User: The target is a DUF2492 family protein from Vibrionaceae: MKQDIHGHVVLNILIDSKEPLPRAQLEEKIESEFGSEVCFHTCSQQDLTLAELLDFLLSKKKIVATEEGLTANPERMCHH

The starting design is a 69-residue minibinder: SPPDPNLTLKEIEEIIFMLYIQIHFTEKEFVRNGGRYLLATMRIIRSLERRISEYEAHFRRVRRRNQQQ

This is the structural model for those sequences.
Amino acid sequence: MKQDIHGHVVLNILIDSKEPLPRAQLEEKIESEFGSEVCFHTCSQQDLTLAELLDFLLSKKKIVATEEGLTANPERMCHH
Amino acid sequence: SPPDPNLTLKEIEEIIFMLYIQIHFTEKEFVRNGGRYLLATMRIIRSLERRISEYEAHFRRVRRRNQQQ
Repeated sequence: MKQDIHGHVVLNILIDSKEPLPRAQLEEKIESEFGSEVCFHTCSQQDLTLAELLDFLLSKKKIVATEEGLTANPERMCHH
Repeated sequence: SPPDPNLTLKEIEEIIFMLYIQIHFTEKEFVRNGGRYLLATMRIIRSLERRISEYEAHFRRVRRRNQQQ
């Protein structure tokens, strides 16, 4: 069964992570919790793969890519 | 109170993500305090969910208006 979940779920995983999370580990967490057939949406975007969702979150500066992996932007409120 | 009619699509999406973050931390606080205050917690989360629905409807309204220009 394919699950359609809001992109905030991925952002929450990264917010809860104390260290940057390598993409493979993020994929493992998502598969473990939601299964292998998952798509994502935001208010503006539908039918996103994880890769497309991550591109969206990067483009909006909600997450940052480092050499150690992905991390949430250090500001908790998006309005800053 | 209704969403500010002058918000941009970008700002509305930011507010929706902020509301989801508030739900996340409300749920974490409920777990941290041992599951106390269930009804109050449910009311807070339901209120935040209503706000999300309002901003989603507002997003669609602003998007529709922008596409007519």

Where do they meet?

Model: The binder's first helix lies against a largely helical site that includes the target's His8, Leu11, Ile15, Phe56 and Leu57. Both binder helices reach a target loop, Thr42 to Ser44. All structures and effects on binding here are computed predictions, not measurements.

User: The binder's Tyr20 rests against the target's His6 and His8. Can Tyr20His be regarded as beneficial for engaging the target?

Model: No, it is predicted to be very detrimental. No reliable bound arrangement emerges, perhaps because the smaller, more polar ring covers those histidines poorly.

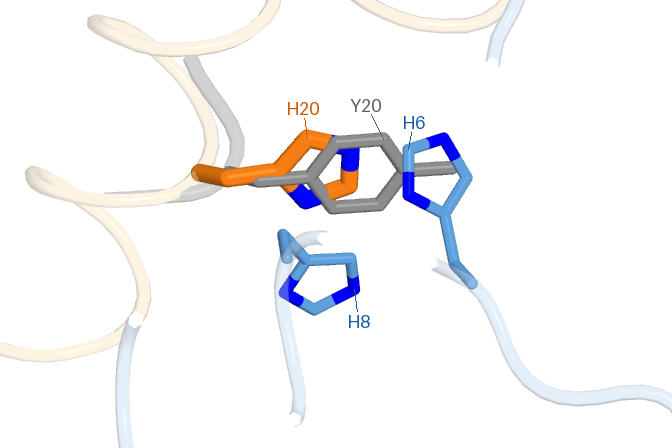
Tyr20His near target His6 and His8, with the old side chain gray, the new one orange and target residues blue. These views use one predicted model apiece and draw its polar contacts as dashes; the text follows the consensus of the predictions, so the two can differ.

User: Binder Glu13 hydrogen-bonds to target Thr42 and Ser44 and the backbone of Cys43 and Ser44, and also touches Phe56. Does Glu13Asn do anything to binding?

Model: Yes, it greatly weakens predicted binding, leaving the binder's placement uncertain. Shorter and uncharged, asparagine probably cannot reproduce that hydrogen-bond network.

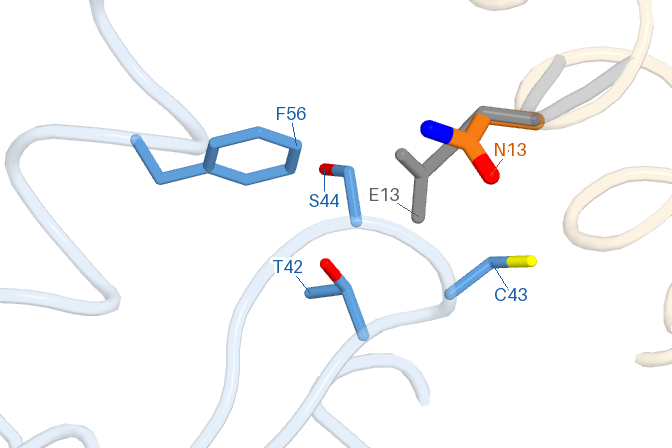
Glu13Asn overlaid on the earlier pose, with target Thr42, Cys43, Ser44 and Phe56.

User: Binder Glu14 only grazes target Lys62. Might the Glu14Tyr variant bind more poorly?

Model: Yes, far poorer binding is expected, with no dependable pose. So faint a contact hardly explains this, though lost charge or added bulk may matter.

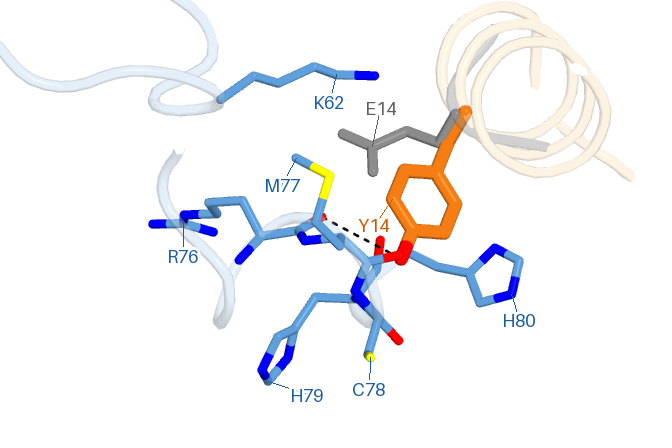
Glu14Tyr with target Lys62 and Arg76 through His80.

User: Back at the binder's loop-binding glutamate, is Glu13Leu likely to make the binder stickier?

Model: No, it is predicted to be much less sticky. The complex is uncertain, and as with asparagine, losing the carboxylate's hydrogen bonds is the likely cause.

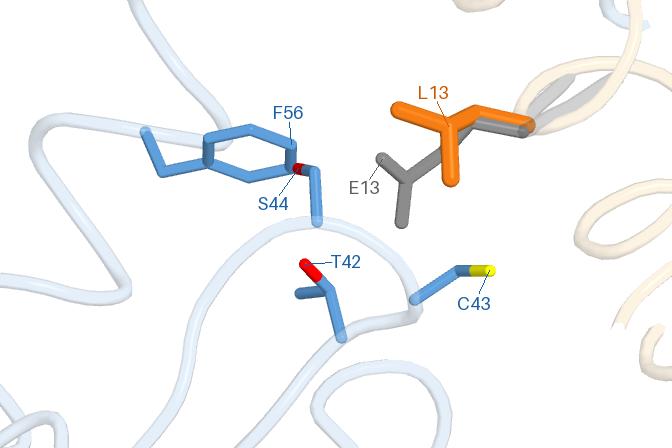
Glu13Leu overlaid on the earlier pose, with target Thr42, Cys43, Ser44 and Phe56.

User: Binder Ile21 sits against target Leu11 and Ile15. Can Ile21Met be considered beneficial?

Model: No, it is computed to be far worse than the start. The binder finds no convincing position; a long, unbranched chain may fit this hydrophobic spot badly.

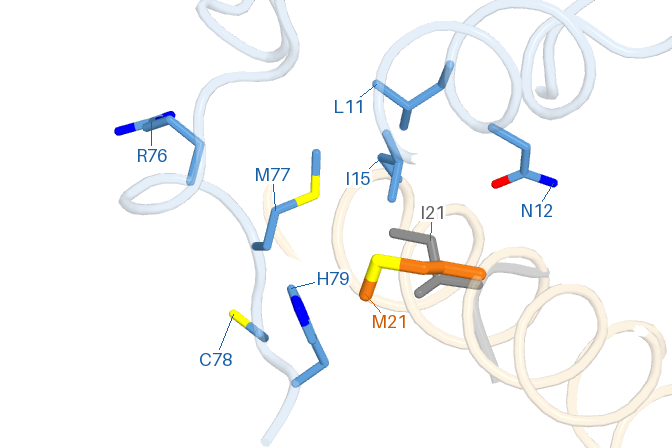
Ile21Met with target residues including Leu11, Ile15 and Met77.

User: Binder Ile16 contacts target Cys43. Does Ile16Val affect binding at all?

Model: Yes, it greatly strengthens predicted binding, giving the best design so far. Valine still touches Cys43, so the contacts don't explain the gain. Possibly the smaller side chain lets the helix settle more comfortably against the loop.

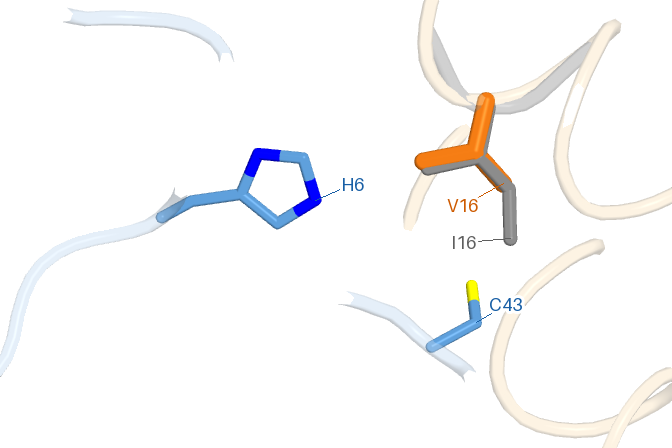
Ile16Val beside target His6 and Cys43.

User: With Val16 carried forward, binder Phe17 nestles among target His6, His8, Leu11, Thr42, Phe56, Leu57 and Lys62. Might Phe17Tyr bind more poorly?

Model: Yes, much poorer binding is expected, and no trustworthy pose results. The added hydroxyl may be hard to accommodate in this enclosed, partly hydrophobic pocket.

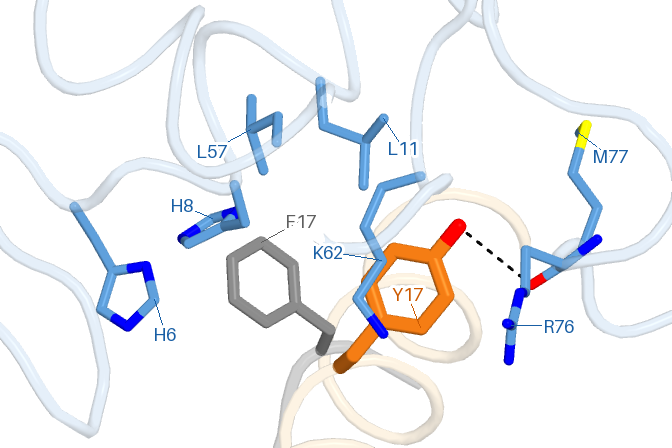
Phe17Tyr with target residues including His6, His8, Leu11, Leu57 and Lys62.

User: Binder Val16 leans on target Cys43. Is Val16Met likely to make the binder stickier?

Model: No, the prediction is far less sticky, with no settled docking. Since valine also beats isoleucine, room beside the loop seems limited.

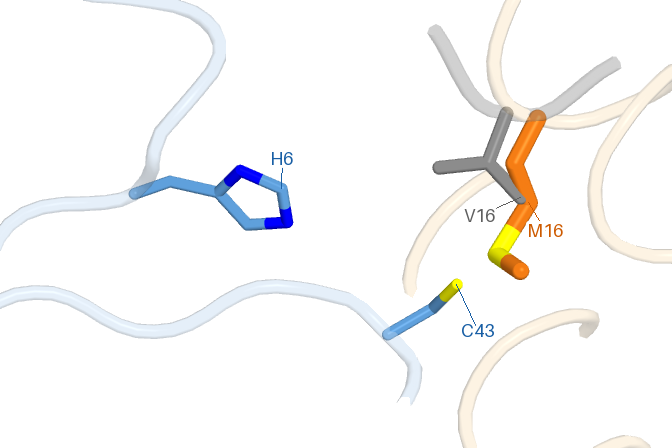
Val16Met beside target His6 and Cys43.

User: Can Tyr20Val, replacing the binder's ring against target His6 and His8, be regarded as beneficial?

Model: No, it is modelled as highly detrimental, and the binding mode becomes unclear. With histidine also faring badly, the position appears to need tyrosine's broad ring or its reach.

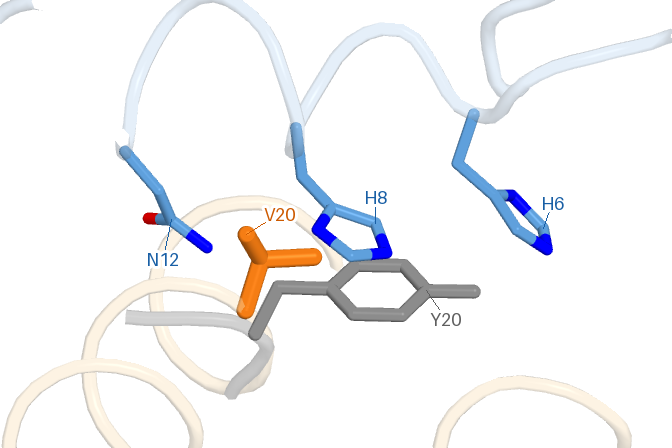
Tyr20Val with target His6, His8 and Asn12.

User: Arg63, on the binder's second helix, just brushes target Cys43. Does Arg63Met do anything to binding?

Model: Not really, it is predicted to be neutral, so arginine stays. Methionine makes no lasting target contact, suggesting a peripheral position.

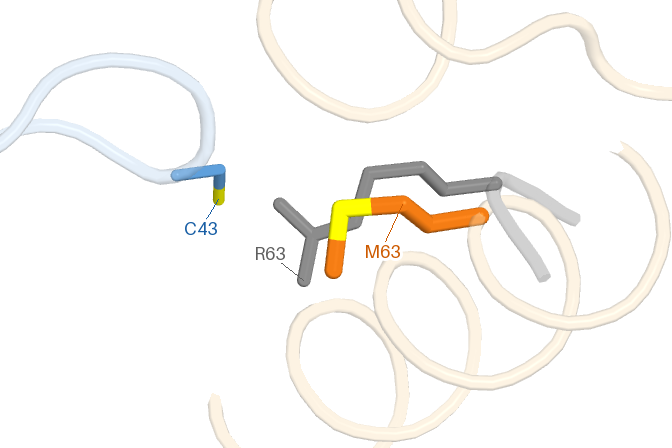
Arg63Met near target Cys43.

User: Returning to binder Ile21, against target Leu11 and Ile15, might Ile21Leu bind more poorly?

Model: No, it is expected to bind better, and it becomes the best design so far. Leucine lies against target Met77 instead. Isoleucine, leucine and methionine are all hydrophobic, so shape probably decides, with leucine's branch farther from the backbone suiting this spot.

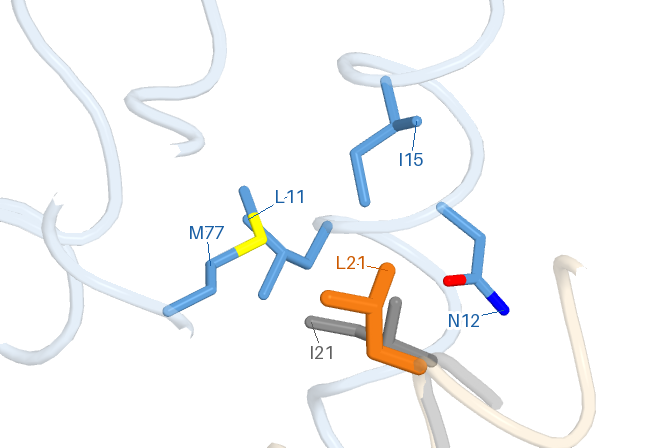
Ile21Leu with target Leu11, Asn12, Ile15 and Met77.

User: On that design, is Glu14Asp, where the binder lightly touches target Lys62, likely to make it stickier?

Model: No, predicted binding is about unchanged, and glutamate stays. Aspartate forms a salt bridge with Lys62, while binder Lys10 comes near the similarly positive target Arg76, perhaps offsetting it. Given the tyrosine trial, an acid seems to suit this position.

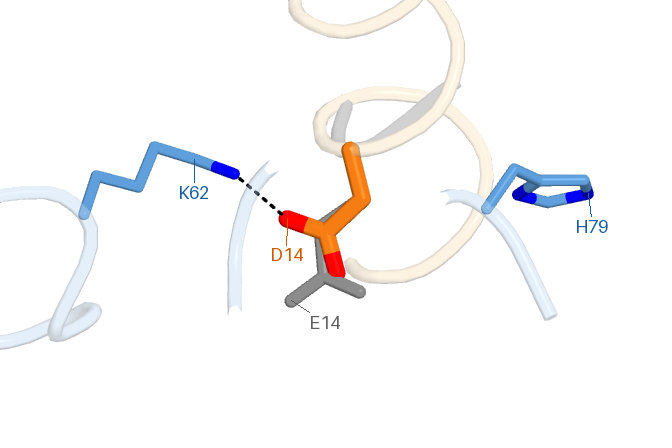
Glu14Asp with target Lys62 and His79.

User: Binder Met18 has no consistent contact with the target. Can Met18Asn be regarded as beneficial?

Model: No, it is computed to be inconsequential and is not kept. Asparagine doesn't engage the target either, which may be why. Binder Glu13 loses its packing against target Ser44 without evident cost.

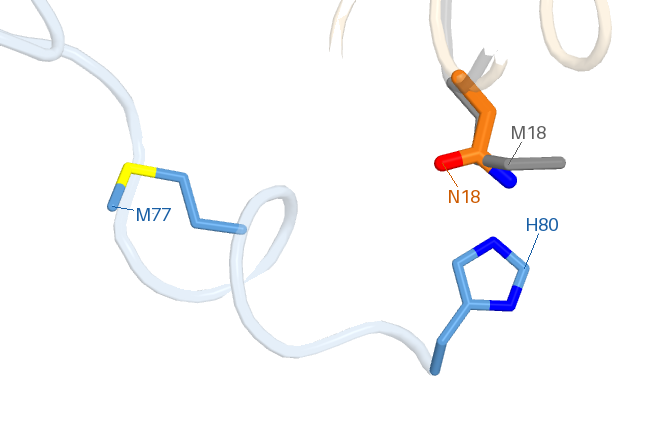
Met18Asn with target Met77 and His80.

User: Binder Lys10 makes only glancing contact with target Lys60. Does Lys10Asp change binding at all?

Model: Yes, it strengthens modelled binding, making this the best design so far. Aspartate forms a salt bridge with Lys60, although binder Glu13 loses packing against target Ser44. Turning like charges into an attracting pair probably accounts for the gain.

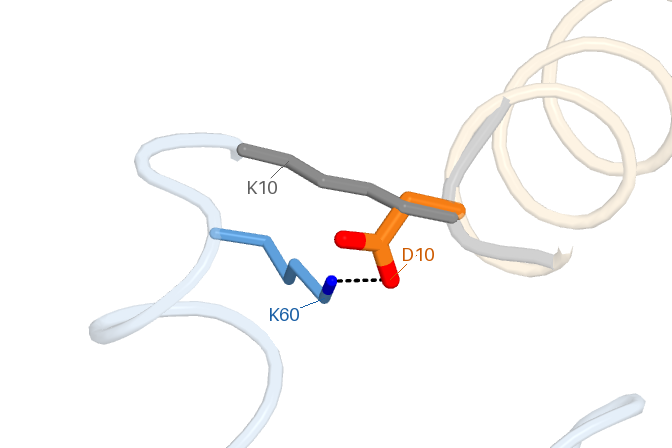
Lys10Asp beside target Lys60.

User: Phe59, on the binder's second helix, covers target Cys43 and Ser44. Might Phe59Trp bind more poorly?

Model: No, similar binding is expected, so phenylalanine remains. Tryptophan covers the same residues, while binder Glu13 loses contact with target Phe56. There seems to be room for either ring.

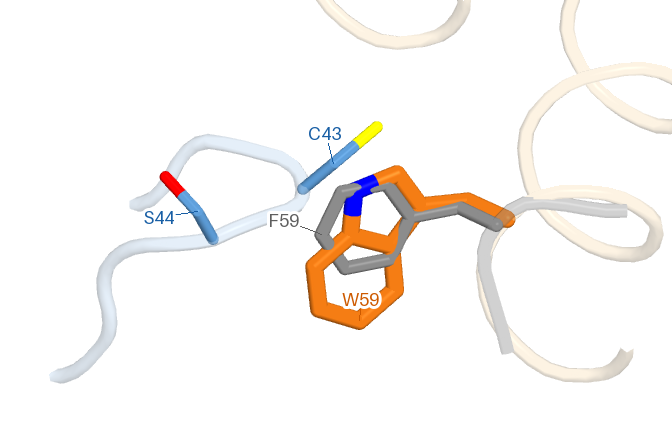
Phe59Trp with target Cys43 and Ser44.

User: Binder Phe17 fills the pocket that includes target His8, Phe56 and Leu57. Is Phe17Ile likely to make the binder stickier?

Model: No, it is predicted to be far less sticky. Isoleucine retains only the contact with target Lys62, though binder Glu14 gains a salt bridge with target Lys60. Taken with the tyrosine result, this suggests the pocket prefers an aromatic ring without a polar tip.

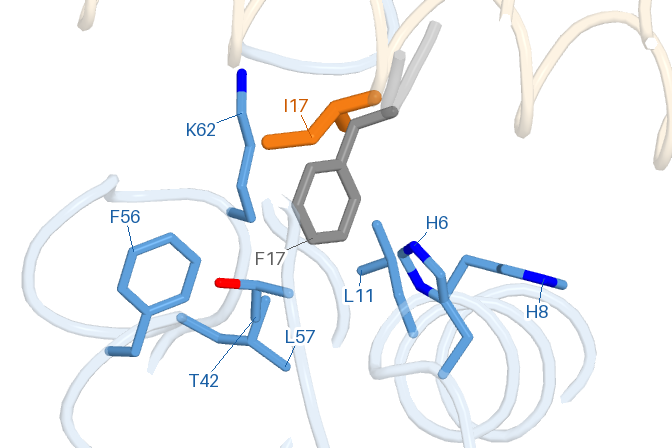
Phe17Ile with target His6, His8, Leu11, Thr42, Phe56, Leu57 and Lys62.

User: Val31, in the binder's first helix, has no stable target contact. Can Val31Ile be considered beneficial?

Model: No, the prediction is that it is inconsequential, and valine stays. Isoleucine also sits clear of the target, presumably too distant to matter.

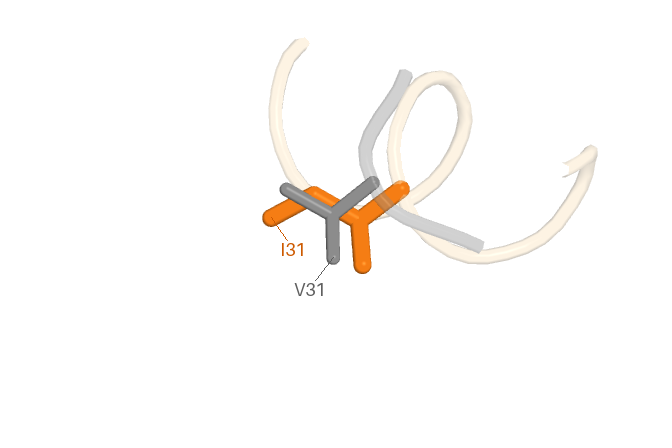
Val31Ile, with no target residue close enough to draw.

User: Which design is best overall?

Model: The one combining Lys10Asp, Ile16Val and Ile21Leu. It has a confidently modelled interface and is predicted to bind far better than the start.

Its sequence is: SPPDPNLTLDEIEEIVFMLYLQIHFTEKEFVRNGGRYLLATMRIIRSLERRISEYEAHFRRVRRRNQQQ

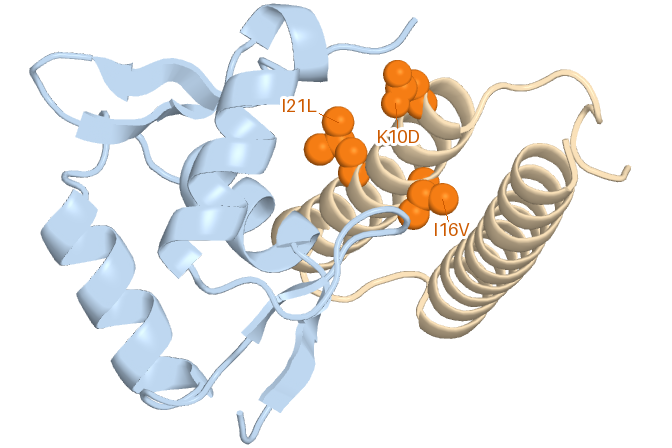
The final complex, with the target pale blue, the binder pale orange and the side chains from Lys10Asp, Ile16Val and Ile21Leu as orange spheres.

User: What does this target want from a binder?

Model: The predictions favor a helix presenting Glu13 to hydrogen-bond with the target's loop, Phe17 to fill the adjoining pocket, and Tyr20 to cover target His6 and His8. Beside these, they favor a compact valine at binder position 16 and leucine at 21. Acids suit binder positions 10 and 14, where Asp10 pairs with target Lys60, and Glu14 with target Lys62 and Arg76.

Either phenylalanine or tryptophan serves at binder position 59. Binder His24 and Lys28 also engage target Asp16, and binder Phe25 touches target Ile15, but their importance is untested. The mutations tried at binder positions 18, 31 and 63 make little predicted difference.

The predictions argue against removing the binder's carboxylate at 13, altering the ring at 17, shrinking residue 20, or placing tyrosine at 14 or methionine at 16 or 21.